# Side-chain swaps in an antibody Fv designed against a Xenorhabdus DUF3168 protein

The target was a DUF3168 domain-containing protein from Xenorhabdus.

Target sequence: MTDGDLFTLLVPVLPGRVFPYLIPQTERKTAAPWCVFSTYSIYTDVLSGQSVKMTRVQIDAYAPGLDDADRICGDAFSAIKTLQPFEVERENSYENDTGLYRATVEFKIYS

The site included a helical face bearing F7 and V11, the strand residues F19 and P20, and loops carrying P15, R17, R28 and K29. A second helix contributed the acidic D68.

The starting binder was an antibody Fv: VH: QVQLVQSGAEVKKPGASVKVSCKAFGYTSLYNFMHWVRQAPGQGLEWVGWIMLKFGAANYAQKFQGRVTMTRDTSISTAYMELSRLRSDDTAVYYCARSEGIDNIMAIWGQGTMVTVSS VL: DIQMTQSPSSVSASVGDRVTIACRASESRYIYANWYQQRPGKAPQLLIYATDYLESGVPSRFSGSGSGTDFTLTINSLQPEDFATYYCQQSFTTPETFGGGTKLEIK

Co-folded model of the target and the binder:
């Protein structure tokens, strides 16, 4: 499972407003909402001698309103449910510097 | 600073295909979108679709589903739009436009490619 | 799909006049309007993004405003180079949609 695979699953949540890691840098004012995702993978050997890849995924939804940030994050999580996520954590926060709410979901997948 | 240069005008028969290229010069991010927008003579702007340059994922207006294909070659900073089964009402100027930032703001436009479909 | 309804379709005005062009979105959630100017035979050019931000290099006589579903482009003290066609566009979601255009003609 690649970053491109995640992008393809997530883009319908906010078409044209989903990005890996960071939104594109620009000198223009950036208007919410948007969604970013990040991953990192750990390869773990199992007793059979085979390697198992575990990937931790974080999805952040940013919006001017808390309810919309939460909804977008929930929609993003629903979009990736076919990946069979486990150890799911949700957190909402407010970023004083930007004046935006952030809704985060973190989870793990085997791929 | 960024400039988009499109391929030259095309004259096609109905039923044929056309492939228009759009080459970017200057700094460009692969995490932005290349849009294609067309304009029939004397008419308004019509969005055809976008391609996300890094991953190559594309999204098309429903009207063009099944007839349009957008691709890119990142090694030469070039995007392509191919439209098949051409009809006379596909006669238009086809623009590429690159988004900047997250709002799909079409900040940079190519010069346009006239595609004429005549029987 | 979000429709953008633009009015008027054309307007006649004189150099020095103030002109306002309206655009209405079919939905209100997080809709921002971008505005483009197109001179005859030329590609469109971005004027206003995110409803009310002026693109770099655009004269200050251009301004945008709006909230909810209603957006406006205002041109104060028209200049000869301002006679062109203007398009609004929503950029929130796919499909990206444009208004039908407003042709600004010299009286």
């Amino acid at each position: 499972m690649t970053d491109g695979d995640l992008f393809t699953l997530l883009v319908p949540v906010l078409p044209g407003r989903v990005f890996p890691y960071l939104i594109p840098q620009t000198e223009r004012k950036t208007a919410a909402p948007w969604c970013v995702f990040s991953t990192y993978s750990i390869y773990t050997d199992v007793l059979s001698g085979q390697s198992v890849k575990m990937t931790r995924v974080q999805i952040d939804a940013y919006a001017p309103g808390l309810d919309d940030a939460d909804r977008i994050c929930g929609d993003a999580f629903s979009a990736i449910k076919t990946l069979q996520p486990f150890e799911v954590e949700r957190e909402n926060s407010y970023e004083n510097d930007t004046g935006l709410y952030r809704a985060t979901v973190e989870f793990k997948i085997y791929s | 600073q960024v400039q988009l240069v499109q391929s030259g005008a095309e004259v096609k028969k109905p039923g044929a295909s056309v492939k228009v290229s759009c080459k970017a010069f200057g700094y460009t991010s692969l995490y932005n979108f290349m849009h294609w927008v067309r304009q029939a003579p004397g008419q308004g702007l019509e969005w055809v679709g976008w391609i996300m340059l890094k991953f190559g994922a594309a999204n098309y207006a429903q009207k063009f589903q099944g007839r349009v294909t957008m691709t890119r070659d990142t090694s030469i900073s070039t995007a392509y739009m191919e439209l098949s089964r051409l009809r006379s009402d596909d006669t238009a100027v086809y623009y590429c436009a690159r988004s900047e930032g997250i709002d799909n703001i079409m900040a940079i436009w190519g010069q346009g490619t006239m595609v004429t479909v005549s029987s | 799909d979000i429709q953008m309804t633009q009015s008027p379709s054309s307007v006649s005005a004189s150099v020095g006049d103030r002109v306002t062009i309206a655009c209405r979105a079919s939905e209100s959630r997080y809709i921002y309007a971008n505005w483009y100017q197109q001179r005859p035979g030329k590609a469109p050019q971005l004027l206003i993004y995110a409803t009310d931000y002026l693109e770099s290099g655009v004269p200050s006589r251009f301004s945008g405003s709006g909230s909810g579903t209603d957006f406006t482009l205002t041109i104060n003290s028209l200049q000869p180079e301002d006679f062109a066609t203007y398009y609004c566009q929503q950029s929130f979601t796919t499909p990206e949609t444009f208004g039908g255009g407003t042709k600004l003609e010299i009286k």

Numbering is sequential along each chain. Binder residues are marked heavy or light, and unmarked residues belong to the target. All structures and binding changes were computed rather than measured, reflecting a model's assessment of each interface. Each candidate was built on and compared with the baseline, the best design up to that point.

## 1. Heavy G101P

The heavy G101P candidate was predicted to bind far worse than the starting design. The CDR-H3 glycine had only grazed F19, P24 and T26. Proline rested against F19 and P24, but heavy D103 lost its salt bridge to R17 and heavy N32 left P24. Proline's rigid backbone may have distorted the loop, and the swap was dropped.

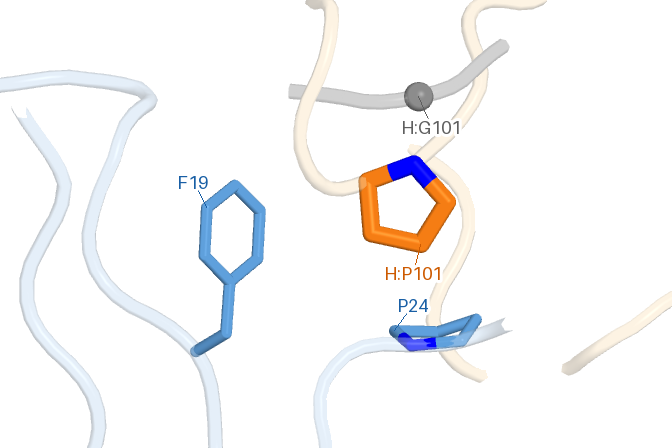
Heavy G101P near target F19 and P24, with the old binder laid onto the new pose, the old side chain gray, the new one orange and target residues blue. These views use one predicted model apiece and draw its polar contacts as dashes; a bond that most other predictions lack is treated as absent in the text.

## 2. Light Y30H

In predicted binding, the light Y30H candidate was severely impaired. The CDR-L1 tyrosine had lain against P33, P64 and D68 and hydrogen-bonded to D68. Histidine made no stable contact, perhaps because it was too short, and neighboring light R29 lost its salt bridge to D68. Tyrosine was retained.

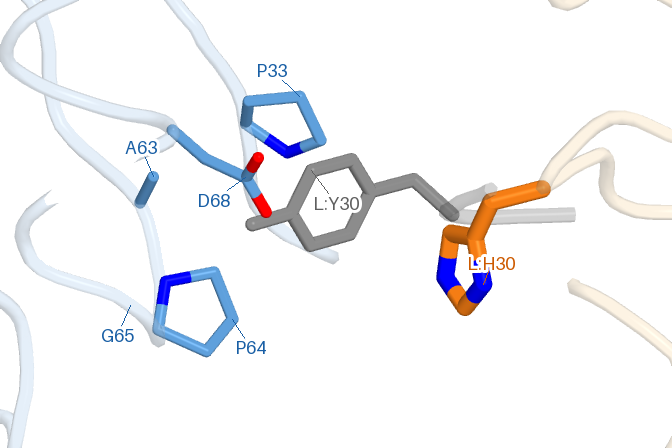
Light Y30H near target P33, P64 and D68.

## 3. Heavy I102F and heavy A107D

Heavy I102F and heavy A107D were modeled together in CDR-H3 and appeared to impair binding. Phenylalanine kept isoleucine's contacts with F19, I23, T30 and W34 and added R17 and P24. Aspartate formed a salt bridge with R28, which alanine had scarcely reached. However, heavy N32 lost P24 and light Y49 lost K29. The contacts did not clearly explain the decline, neither swap could be blamed alone, and both were dropped.

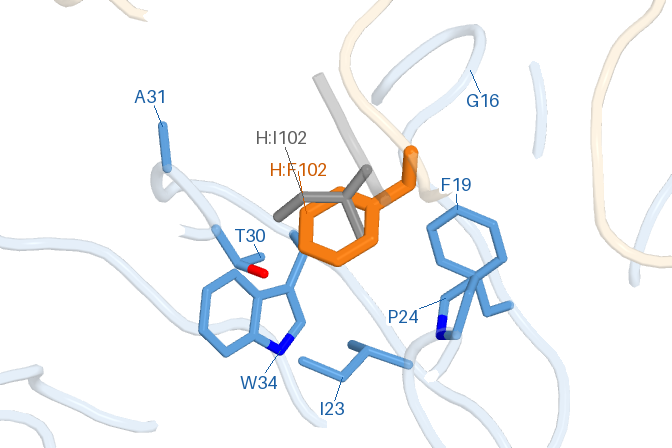
Heavy I102F near target F19, I23, P24, T30 and W34.

## 4. Heavy G101S and light Y32W

The binder was changed by heavy G101S and light Y32W, and a large predicted impairment followed. The CDR-H3 glycine had skimmed the target, and the CDR-L1 tyrosine had contacted A31. The candidate could not be placed reliably, so its contacts offered no explanation. Neither swap was kept.

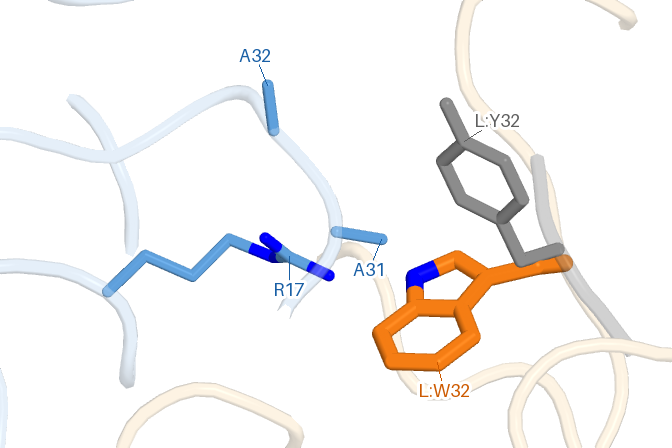
Light Y32W near target R17, A31 and A32.

## 5. Heavy I102T

The heavy I102T candidate was predicted to bind better and became the baseline. Threonine gave up T30 but still contacted F19, I23 and W34, and it hydrogen-bonded to the A31 backbone. Nearby in CDR-H3, heavy N104 gained a hydrogen bond to the G16 backbone. A small branched residue with a hydroxyl probably suited this mix of nonpolar side chains and exposed backbone.

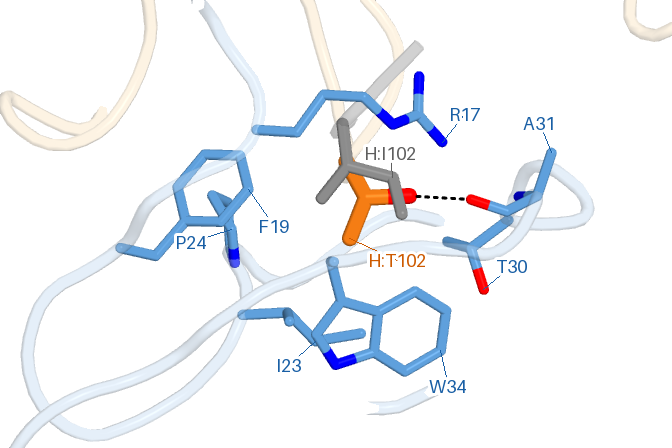
Heavy I102T near target F19, I23, A31 and W34.

## 6. Heavy N32Y

Predicted binding was impaired in the heavy N32Y candidate. The CDR-H1 asparagine had rested on P24, whereas tyrosine found no lasting partner. Light T94 gained contact with P15, but heavy N104 lost its bond to G16 and light F92 no longer lay against R17. The ring may have been too bulky here, and asparagine stayed.

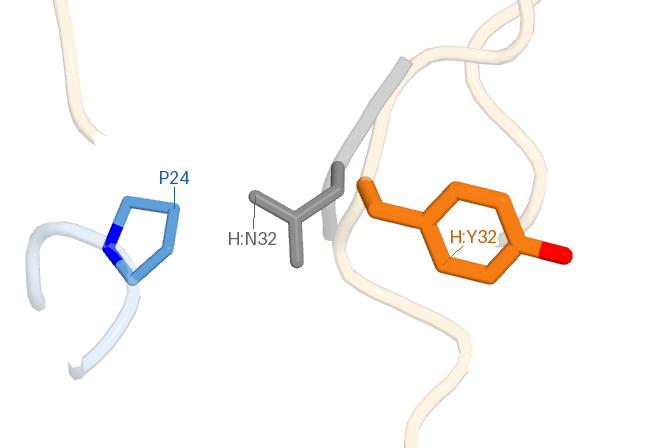
Heavy N32Y near target P24.

## 7. Light T93L

Light T93L was modeled next and appeared to enhance binding. The CDR-L3 threonine had only brushed P15, while leucine packed against both L14 and P15. Adjacent light T94 also settled onto P15, forming a backbone-to-backbone hydrogen bond. The longer nonpolar side chain plausibly secured the two loops together, and the swap joined the baseline.

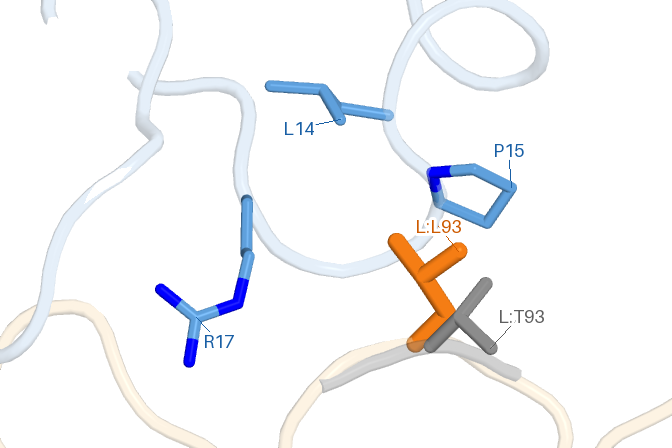
Light T93L near target L14, P15 and R17.

## 8. Heavy M52L

The heavy M52L swap brought a large predicted loss of binding. The CDR-H2 methionine had spanned F7 and P20, but leucine contacted F7 and V11 in a shifted pose. Despite some new contacts elsewhere, heavy F33 lost F19, heavy W50 lost F7 and heavy F55 lost D3. Leucine's shorter, branched shape may have been unable to bridge the helix and strand. The baseline stood.

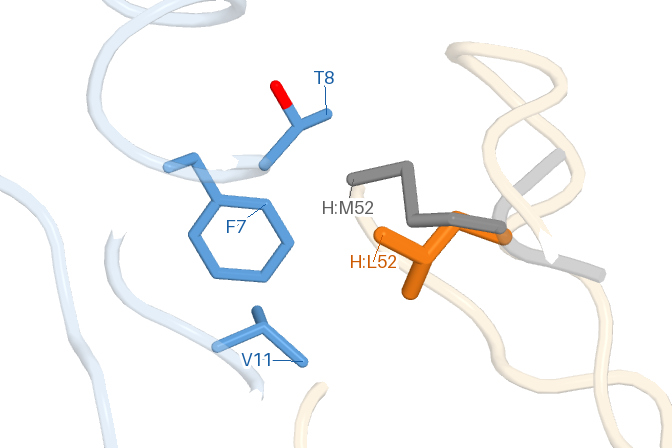
Heavy M52L near target F7, T8 and V11, with the old binder laid onto the new pose.

## 9. Light L93A

The light L93A candidate was predicted to bind worse. Alanine lost leucine's hold on L14 and P15, and the backbone-to-backbone bond between light T94 and P15 disappeared. Together with the threonine comparison, this suggested that the CDR-L3 position needed nonpolar reach. Leucine was kept.

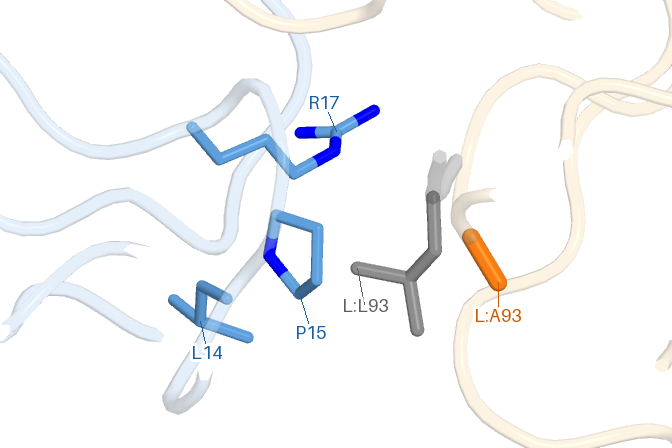
Light L93A near target L14, P15 and R17.

## 10. Heavy F55Y

In predicted binding, the heavy F55Y candidate was essentially unchanged. The CDR-H2 ring still covered D3, G4, F7 and P20, losing only F37. The added hydroxyl seemed tolerated but offered no evident benefit, so phenylalanine remained.

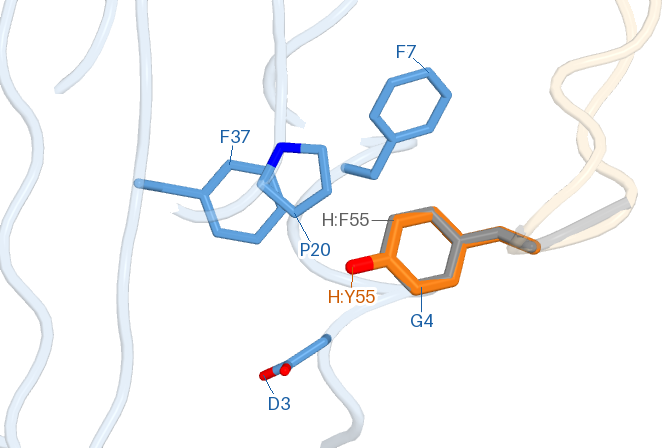
Heavy F55Y near target D3, G4, F7, P20 and F37.

## 11. Light F92Y

When modeled, light F92Y appeared to leave binding about the same. In CDR-L3, either ring lay against R17 and P33. The hydrogen bond to R17 came from the binder's backbone, which may explain why it survived the swap. The baseline was unchanged.

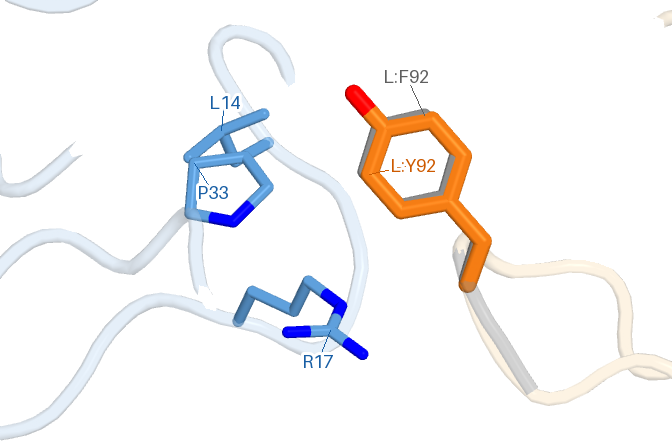
Light F92Y near target L14, R17 and P33.

## 12. Light Y32Q and light Y53S

The binder was changed by light Y32Q and light Y53S, and a predicted enhancement followed. In CDR-L1, glutamine kept only a trace of tyrosine's contact with A31. In CDR-L2, serine replaced ring packing against K29 with a hydrogen bond. Light D52 gained a salt bridge to K29, and heavy I105 reached R28. Less bulk may have let polar groups approach this basic loop, although neither swap was tested alone. Both entered the baseline.

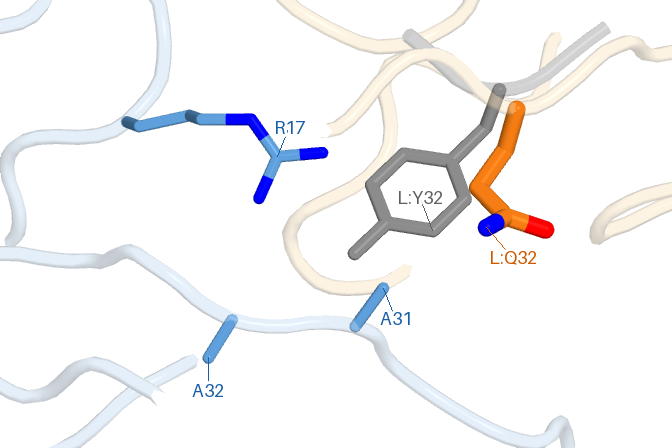
Light Y32Q near target R17, A31 and A32.

## 13. Heavy M52F

The heavy M52F candidate was predicted to bind better and became the baseline. Phenylalanine preserved methionine's contacts with F7 and P20 and added F19, although heavy T102 lost a backbone hydrogen bond to R17. The ring probably supplied the reach that leucine had lacked in CDR-H2, along with a broad surface for the target's aromatic residues.

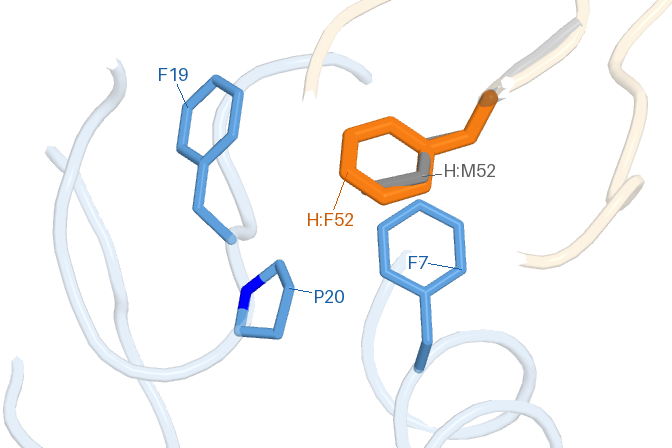
Heavy M52F near target F7, F19 and P20.

## 14. Heavy F55M

Computed binding was impaired in the heavy F55M candidate. Methionine contacted D3, G4, F7 and P20 just as phenylalanine had, so its partners did not explain the result. Elsewhere, heavy Y31 gained contacts, while heavy N32 left P24 and light T94 lost a hydrogen bond to P15. Since tyrosine had been tolerated, a flat ring may have fitted this helical face better than a flexible chain. The swap was dropped.

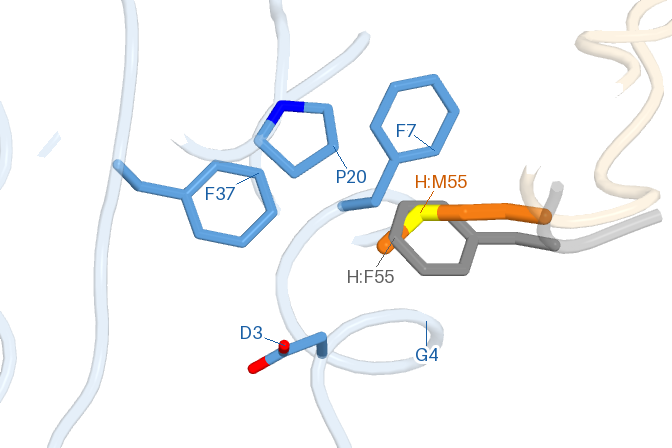
Heavy F55M near target D3, G4, F7 and P20.

## 15. Heavy D103V

Heavy D103V was modeled and appeared to weaken binding. The CDR-H3 aspartate had formed a salt bridge with R17 and a hydrogen bond to the A31 backbone. Valine's side chain could make neither and lay against R28 instead, while heavy F52 and heavy T102 both lost F19. The charged anchor had probably helped position the loop, and aspartate was retained.

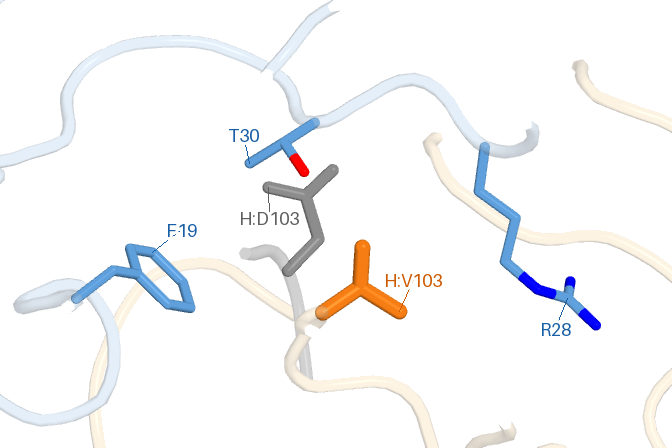
Heavy D103V near target F19, R28 and T30, with the old binder laid onto the new pose.

## Final design and the target's preferences

The best design was candidate 13, which carried heavy M52F and I102T with light Y32Q, Y53S and T93L. It was predicted to bind far better than the starting design, and its interface was modeled with confidence.

Final sequence: VH: QVQLVQSGAEVKKPGASVKVSCKAFGYTSLYNFMHWVRQAPGQGLEWVGWIFLKFGAANYAQKFQGRVTMTRDTSISTAYMELSRLRSDDTAVYYCARSEGTDNIMAIWGQGTMVTVSS VL: DIQMTQSPSSVSASVGDRVTIACRASESRYIQANWYQQRPGKAPQLLIYATDSLESGVPSRFSGSGSGTDFTLTINSLQPEDFATYYCQQSFLTPETFGGGTKLEIK

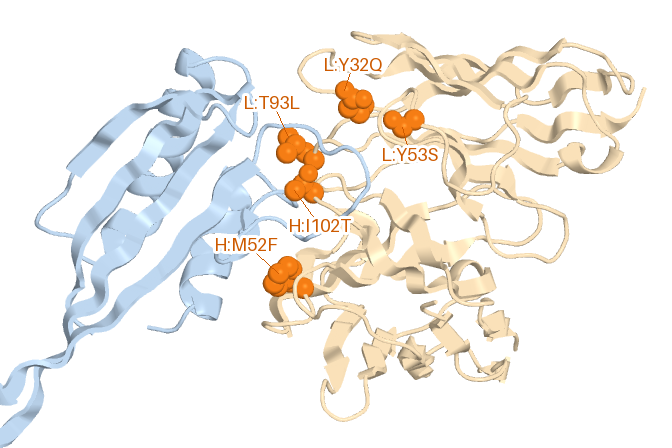
The whole final complex, with the target pale blue, the binder pale orange and side chains that differ from the start as orange spheres.

On the target's nonpolar surfaces, the predictions favored aromatic rings at heavy 52 and 55, which together covered F7, F19 and P20, and a leucine at light 93 against L14 and P15. They also favored tyrosine at light 30 for P33, P64 and D68. Phenylalanine and tyrosine served about equally at heavy 55 and light 92.

Around the basic loops, the predictions favored compact polar residues: threonine at heavy 102, aspartate at heavy 103 for R17 and, as a pair, light Q32 and S53. Heavy E100 and light E55 formed modeled salt bridges with R28, as did light D52 with K29, though these positions were never varied.

The predictions disfavored proline at heavy 101, tyrosine at heavy 32, leucine at heavy 52, and loss of the ring at heavy 55 or the acid at heavy 103. Shorter side chains at light 30 and 93 also fared poorly. A swap's own new contacts were an unreliable guide, since several that added them also cost contacts elsewhere and lowered predicted binding.